The target is a DUF4268 domain-containing protein from Mammaliicoccus.

Target sequence: MTSNQKKIYSVFARLFEEFKVSDQRCWLEIDRNKNGIAINFTHWHDSYESNNKWIAIYENHPESFERLKNHMVEVMRGKALIKKGL

Starting nanobody sequence: QVQLQESGGGLVQPGGSLRLSCAASGFTFSNFNMYWVRQAPEKGLEWVSTINGSGRYKYYKDSVKGRFTVSRDNAKNTLYLQMNSLKPEDAAQYYCAKQPPVTPDEPDDDDGDDYRGQGTQVTVSS

The two are predicted to dock like this:
Amino acid sequence: MTSNQKKIYSVFARLFEEFKVSDQRCWLEIDRNKNGIAINFTHWHDSYESNNKWIAIYENHPESFERLKNHMVEVMRGKALIKKGL
Amino acid sequence: QVQLQESGGGLVQPGGSLRLSCAASGFTFSNFNMYWVRQAPEKGLEWVSTINGSGRYKYYKDSVKGRFTVSRDNAKNTLYLQMNSLKPEDAAQYYCAKQPPVTPDEPDDDDGDDYRGQGTQVTVSS
Repeated sequence: MTSNQKKIYSVFARLFEEFKVSDQRCWLEIDRNKNGIAINFTHWHDSYESNNKWIAIYENHPESFERLKNHMVEVMRGKALIKKGL
Repeated sequence: QVQLQESGGGLVQPGGSLRLSCAASGFTFSNFNMYWVRQAPEKGLEWVSTINGSGRYKYYKDSVKGRFTVSRDNAKNTLYLQMNSLKPEDAAQYYCAKQPPVTPDEPDDDDGDDYRGQGTQVTVSS
């Protein structure tokens, strides 16, 4: 298990704890494919033009893990919508 | 270059069925949420259904739930919409769309807009 894999699994574990208590309509997924590990988060809300938006976290971009995790947590707590410009 | 080609539209009677197909190329199809949207005359775009990259999770607009089924074949890079029990209000141009993930680390602009094909027409006439 690489250092990045350990970090992205830790990120997923934290997101899953929030997912278990969230009242938001969302999908939380972890994928393993030929390009590595990815976390996909889809949030359903009528304010979005297509009723949803989604974020991906990729194992080869560890510099983004904390910021994206924190944003997904705020969304699962009902405090934010998925947005650019963090 | 991303390309999406819808097909399978046509004229049906109320209660009839159609199966729409969307052939995708130019991207790793299985990595992306995909969706169907429709546009009737004098109406805006209306979201119909979304499916995740693996095809395991699906969500539908309430008015089509139980009548429409979204699916994908990642080996064939193809998205489907099975439409049963069609009603006059389902008549529209149907588009499949690739939804790129939002990149919150970047400035808010329109470069994350979805890609759509040219659409396929569904007409329901009594």

All structures and binding outcomes described here are computed predictions, not measurements.

## Round 1: P100L

Leucine replaces P100, a residue in the binder's CDR3 loop that only grazes target W54. When P100L is introduced into the starting design, predicted binding improves greatly.

The backbone of L100 forms a hydrogen bond with target W54, while binder Q99 loses its bond to the backbone of target N52. Proline restricts the main chain and lacks an amide hydrogen, so removing it probably lets the loop settle more comfortably. P100L is carried forward.

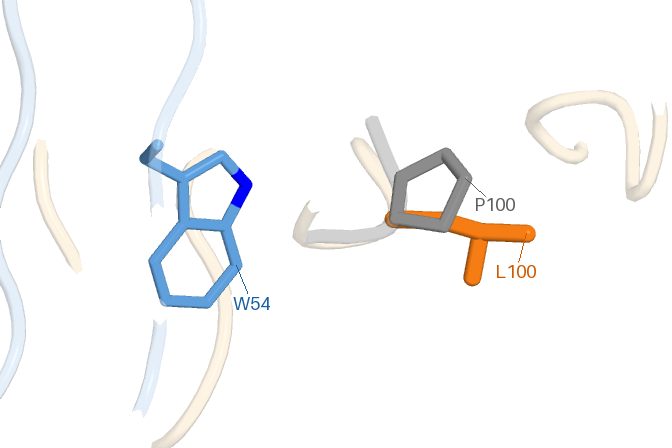
P100L beside target W54, with the old side chain in gray, the new one in orange and the target in blue. Throughout, dashed lines are the polar contacts of just the one model drawn; the text counts only contacts that most of the models share.

## Round 2: L100D

Aspartate takes the place of the new leucine, whose backbone bonds to target W54. The modelled interaction between the target and the L100D variant is essentially unaffected.

D100 makes only glancing contact with W54, and binder P104 loses touch with target I55. Since a charged residue serves about as well as a hydrophobic one, even without the backbone bond, the earlier gain likely comes from the removal of proline. Leucine stays.

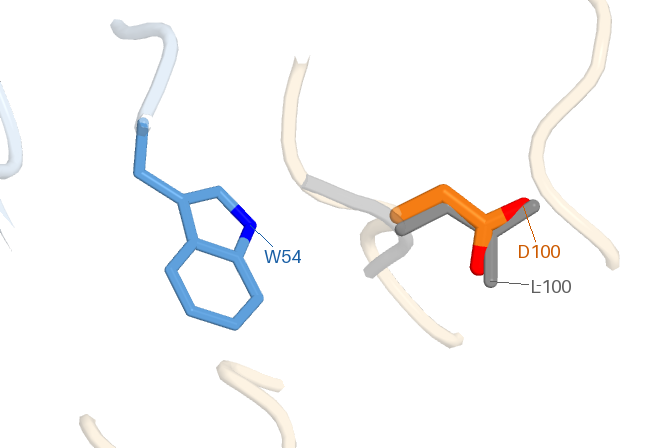
L100D shown with target W54.

## Round 3: V102F

V102 in CDR3 rests against target K53, I82 and K84, and its backbone pairs with that of target W54. The V102F variant should bind the target less tightly than the best design so far.

F102 keeps the backbone pairing and extends it to target A56, but of the packing contacts only K84 remains. The aromatic ring is probably too bulky for a space that suits valine, which is retained.

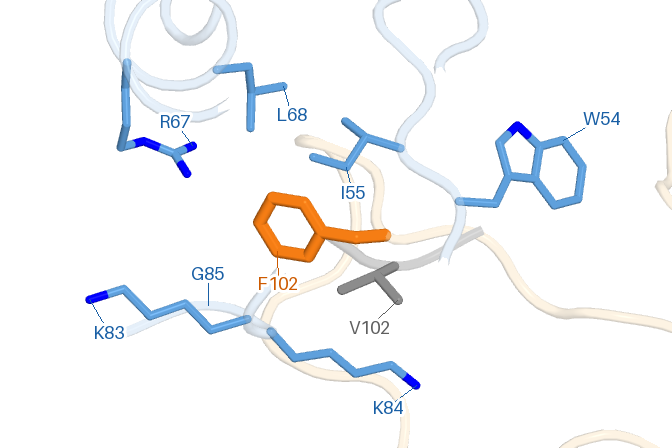
V102F among target W54, I55, R67, L68, K83, K84 and G85.

## Round 4: P107T

Further along CDR3, P107 has no lasting contact with the target. Incorporating P107T is predicted to leave affinity about the same.

Threonine finds no steady partner either. Elsewhere, binder W47 gains contact with target S50, binder V102 leaves target K53, and binder P104 loses its contact with target I55 and its backbone bond to G85. These shifts appear to matter little overall, and the substitution is not adopted.

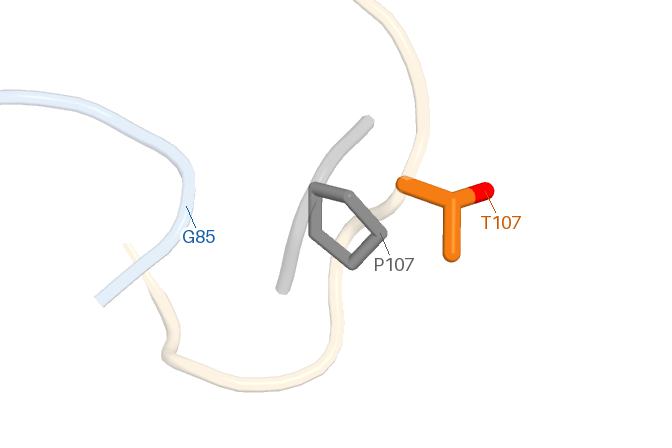
P107T shown with target G85.

## Round 5: Q99N

Q99 in CDR3 hydrogen-bonds to target N52 and lies against target W54. Asparagine offers the same amide on a side chain one carbon shorter. With Q99N, predicted affinity is greatly diminished relative to the best design so far.

The variant cannot be placed reliably on the target, so its contacts are unknown. One possibility is that the shorter side chain holds its amide where it cannot find good hydrogen-bond partners. Glutamine is kept.

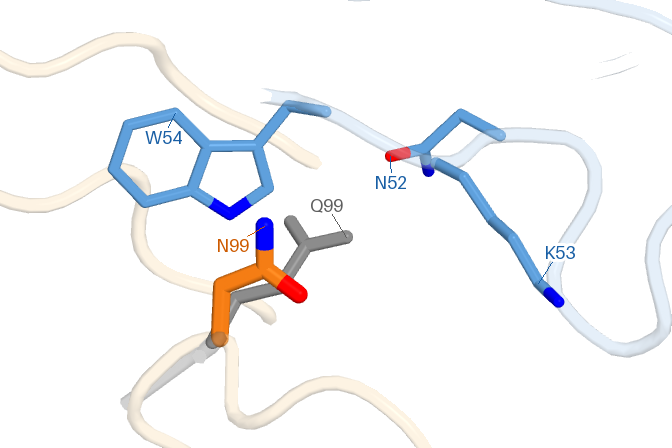
Q99N, with the variant laid onto the earlier design's pose, beside target N52, K53 and W54.

## Round 6: T50V

T50 in CDR2 sits against target W27 and W44. Valine has nearly the same shape, with a methyl in place of the hydroxyl. When T50V is introduced into the best design so far, computed binding declines.

V50 still touches both tryptophans, and binder W47 adds contact with target S50 and a hydrogen bond to target N51, so the contacts do not explain the loss. The hydroxyl may suit a partly polar environment. Threonine remains.

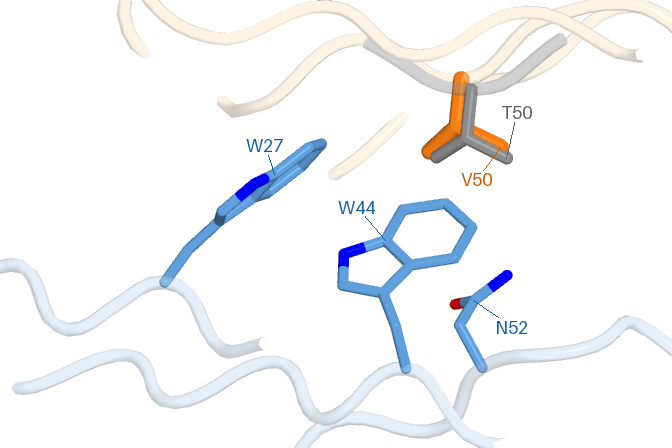
T50V with target W27, W44 and N52.

## Round 7: P101G

The ring of P101 in CDR3 lies against target W54, I55 and A56, and glycine removes it entirely. The predicted interaction between the target and the P101G variant suffers badly.

No dependable bound arrangement emerges. Proline plausibly supplies both a nonpolar surface for this target strand and a rigid backbone that positions its neighbours, and glycine offers neither. P101 is retained.

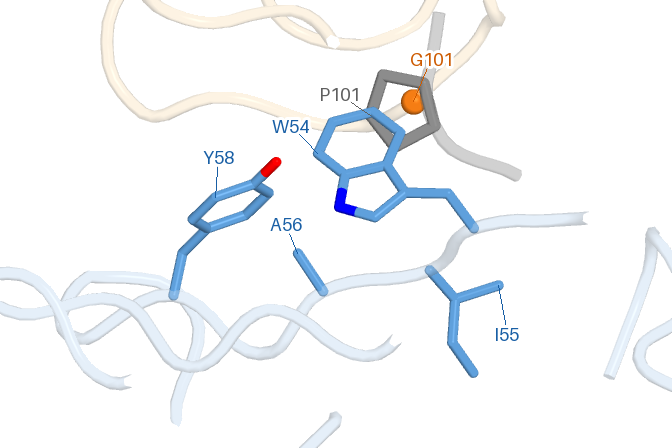
P101G beside target W54, I55, A56 and Y58.

## Round 8: Y57L

Y57 in CDR2 contacts target W27 and E29. Leucine is smaller and has neither ring nor hydroxyl. The Y57L variant should bind the target more tightly than the best design so far.

L57 touches the same residues, while a hydrogen bond between binder N31 and target N33 disappears. The contacts give no clear reason for the gain, though leucine may fit more snugly against the tryptophan. Y57L is carried forward, giving P100L+Y57L.

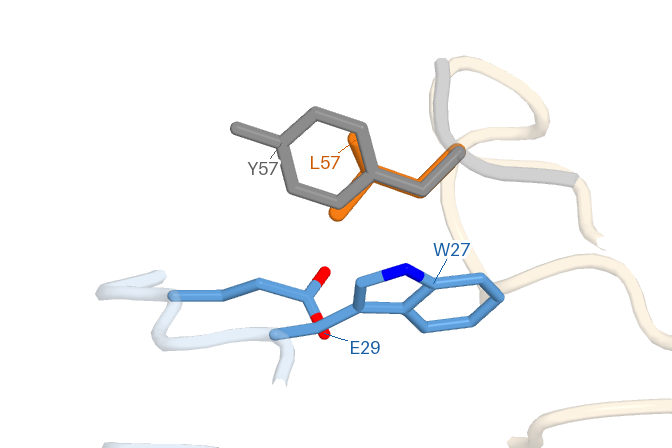
Y57L with target W27 and E29.

## Round 9: P101V

In this design, binder P101 contacts target W54 and A56. Valine is a nonpolar replacement of similar size. Incorporating P101V is expected to reduce affinity sharply.

The modelled complex is too uncertain for contacts to be assigned. Hydrophobic bulk alone seems insufficient, which suggests that the position depends on proline's ring shape or the backbone geometry it enforces. The substitution is dropped.

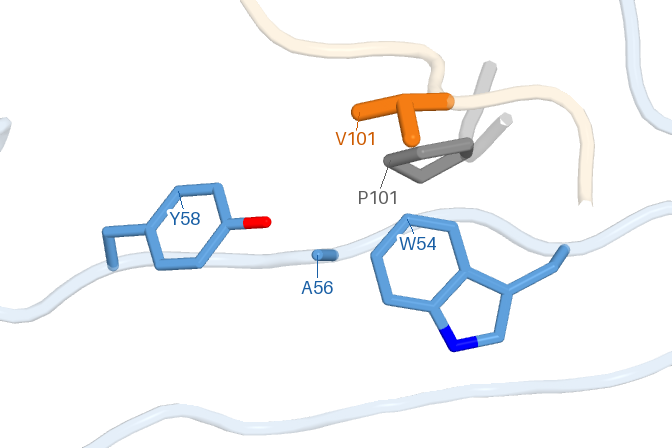
P101V beside target W54, A56 and Y58.

## Round 10: L57V

Binder L57, which spans target W27 and E29, is shortened to valine. With L57V, computed affinity falls far below that of the best design so far.

V57 still meets W27 but no longer reaches E29. Tyrosine and leucine both touch that residue and both fare better, so reach probably matters here, and valine's branching next to the backbone may add to the cost. Leucine is kept.

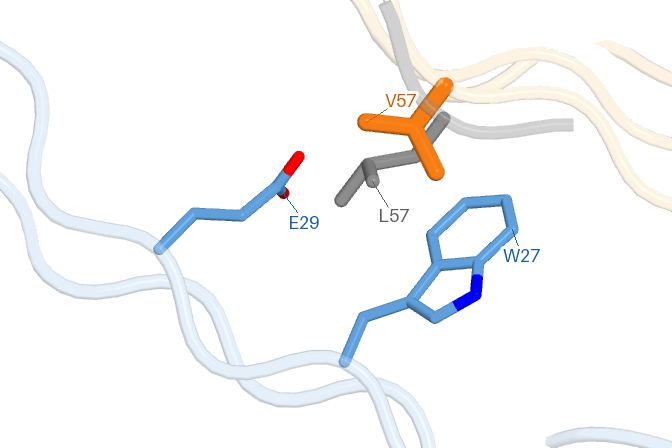
L57V with target W27 and E29.

## Round 11: P101G

Glycine again replaces binder P101, now in the design carrying Y57L, where the proline contacts target W54 and A56. When P101G is introduced here, predicted binding declines steeply.

G101 only brushes W54. Binder Q99 loses its hydrogen bond to target N52, and binder V102 loses contact with target K53 and I82. New backbone bonds from binder Q99 and L100 to target W54, and contact between binder Y35 and target S50, do not compensate. The spread of changes supports the idea that P101 organizes this stretch of CDR3, and it stays.

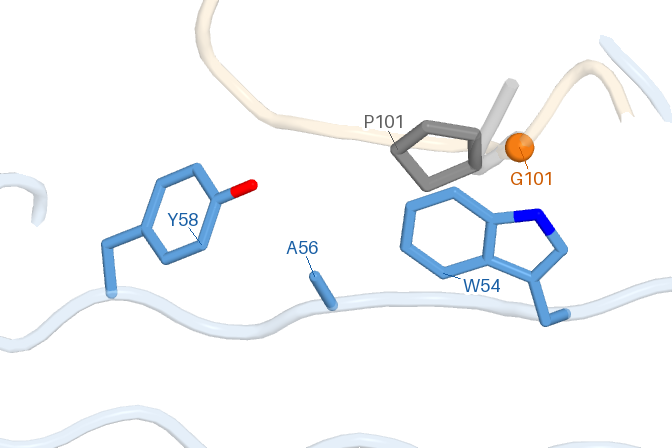
P101G shown with target W54, A56 and Y58.

## Round 12: D111Q

D111 in CDR3 forms a salt bridge with target K84 in the starting design but has no persistent partner in the best design so far. The computed interaction between the target and the D111Q variant is little affected.

The neutral glutamine leans against K84 without evident benefit, suggesting that neither this contact nor the negative charge contributes much. The substitution is not carried forward.

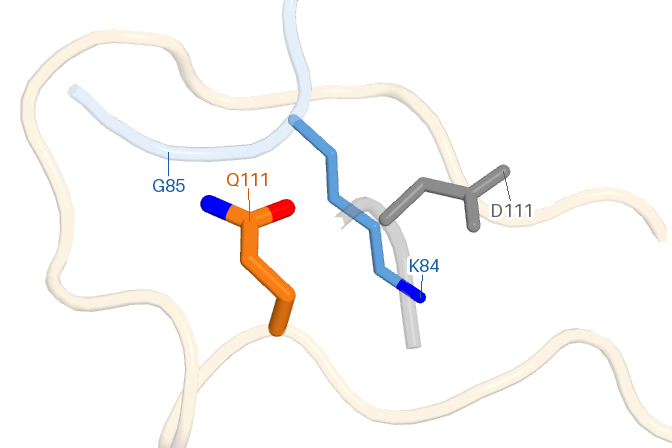
D111Q, with the old binder laid onto the new pose, near target K84 and G85.

## Round 13: Q99S

Serine replaces binder Q99, which bonds to target N52 and rests on target W54. The Q99S variant should bind the target about as well as the best design so far.

S99 stays against W54 and hydrogen-bonds to it instead of N52. Lost length therefore cannot by itself explain the asparagine result. A small hydroxyl can apparently find an alternative bond where a short amide fits poorly. The design keeps Q99.

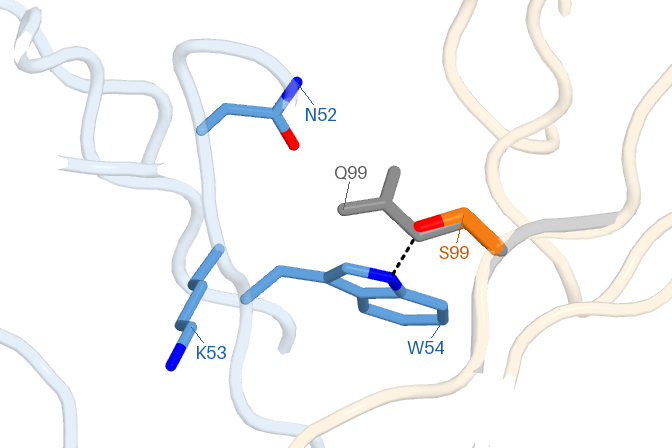
Q99S beside target N52, K53 and W54.

## Round 14: D111E

Glutamate lengthens binder D111, which has no stable target contact, while preserving its charge. Incorporating D111E is not expected to alter affinity appreciably.

E111 also remains unengaged, and its extra reach does not restore the salt bridge to target K84. The position appears peripheral, and aspartate remains.

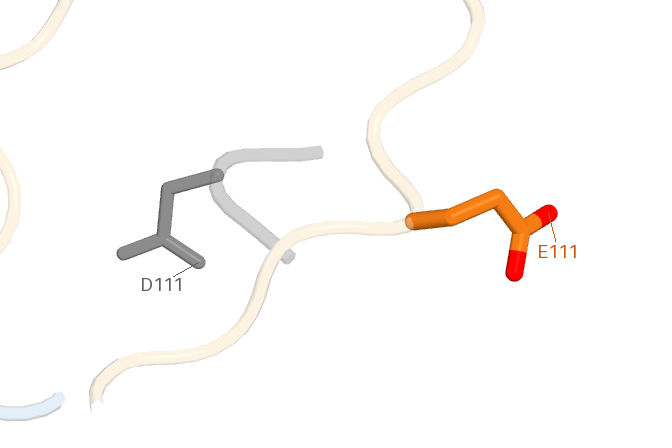
D111E, with the old binder laid onto the new pose and no target residue close enough to draw.

## Round 15: N52S

The binder's own N52, in CDR2, touches target W27 and E29 and hydrogen-bonds to the latter. With N52S, predicted affinity is diminished relative to the best design so far.

Serine keeps the W27 contact and the hydrogen bond but no longer lies closely against E29. Binder W47 also loses target N51, and binder P101 loses target A56. New hydrogen bonds link binder N31, S54 and Q99 to target N33, E29 and W54, respectively, but the lost packing seems to outweigh them. Asparagine is retained.

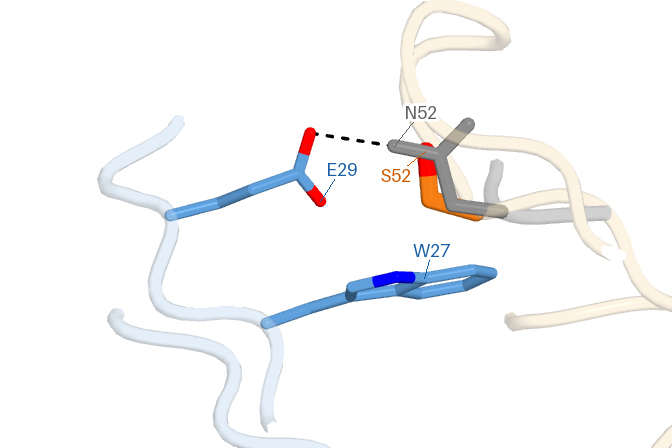
Binder substitution N52S with target W27 and E29.

## Round 16: D105S

D105 in CDR3 lies against R67 on a target helix. When D105S is introduced into the best design so far, modelled binding holds roughly steady.

S105 instead touches and hydrogen-bonds to target Y58. Meanwhile, binder V102 leaves target K53, and binder P104 loses its backbone bonds to target G85 and L86. Gains and losses may cancel, and the charge seems dispensable. The substitution is not adopted.

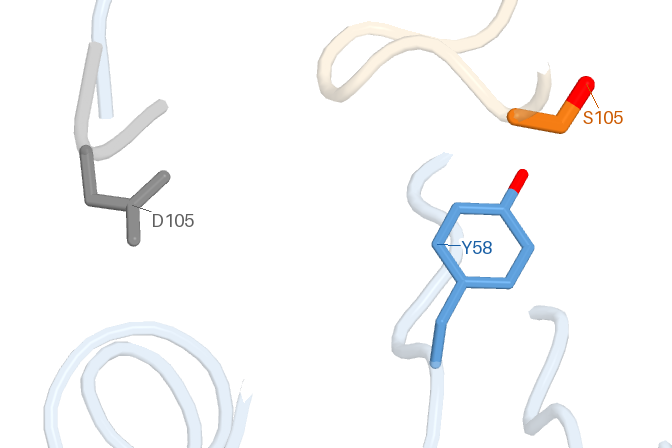
D105S, with the old binder laid onto the new pose, beside target Y58.

## Round 17: Y35S

Y35 in CDR1 makes only marginal contact with target S50. The predicted interaction between the target and the Y35S variant is largely unaffected.

S35 has no steady partner, although hydrogen bonds appear from binder T50 to target N52 and from the backbone of binder Q99 to target W54. The aromatic ring probably adds little to the interface. With no clear gain from serine, tyrosine stays.

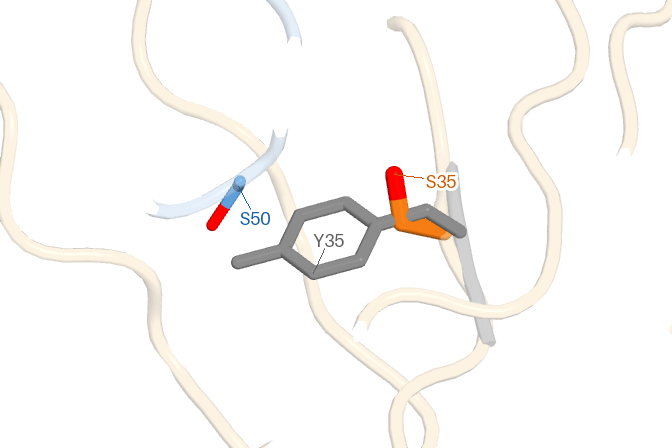
Y35S shown with target S50.

## Round 18: P104G

P104 in CDR3 contacts target I55, L68 and L86, and its backbone bonds to those of target G85 and L86. The P104G variant should bind the target more tightly than the best design so far.

G104 trades those contacts for a backbone hydrogen bond to target R67. Binder V102 loses target K53 but gains contact with target I55 and L86 and a backbone bond to target A56. Glycine's small size and flexibility probably let the valine settle onto surface that proline had covered. P104G is carried forward.

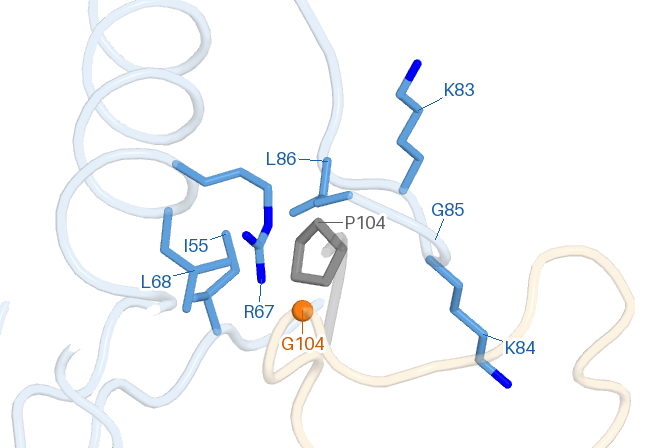
P104G among target I55, R67, L68, K83, K84, G85 and L86.

## The resulting design

The best design overall is Y57L+P100L+P104G. It is predicted to bind far better than the starting design, and its interface is modelled with confidence.

Final sequence: QVQLQESGGGLVQPGGSLRLSCAASGFTFSNFNMYWVRQAPEKGLEWVSTINGSGRLKYYKDSVKGRFTVSRDNAKNTLYLQMNSLKPEDAAQYYCAKQLPVTGDEPDDDDGDDYRGQGTQVTVSS

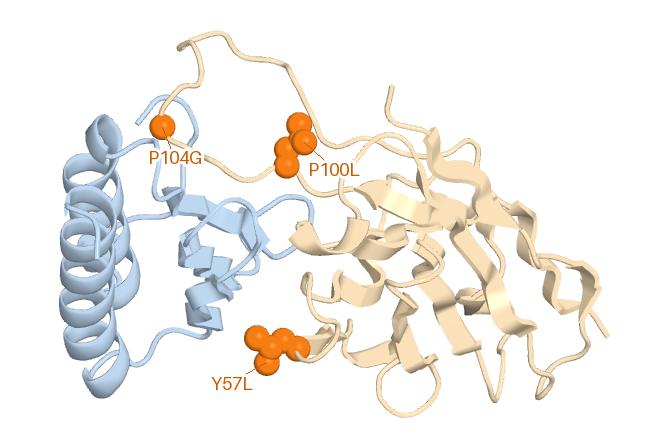
The whole final complex, with the target in pale blue, the binder in pale orange and the side chains that differ from the start as orange spheres.

## What the predictions favor

The predictions favor a CDR3 that runs along the target strand from W54 to A56. Binder position 101 needs proline, and 102 prefers compact valine to phenylalanine. Position 99 accepts glutamine or serine, each able to hydrogen-bond there, but not asparagine. Nearby positions do better without proline: leucine or aspartate serves at 100, and glycine at 104.

CDR2 covers target W27, E29 and W44, with threonine preferred at binder position 50, asparagine at 52 and leucine at 57. Binder F32, N33, W47 and Y59 also contact the target, although their preferences are untested. Binder positions 35, 105, 107 and 111 tolerate the substitutions tried without gaining from them. For predicted binding, the changes to avoid are replacing P101, placing a short amide at 99 or a large ring at 102, removing the hydroxyl at 50, and shortening N52 or L57 of the binder.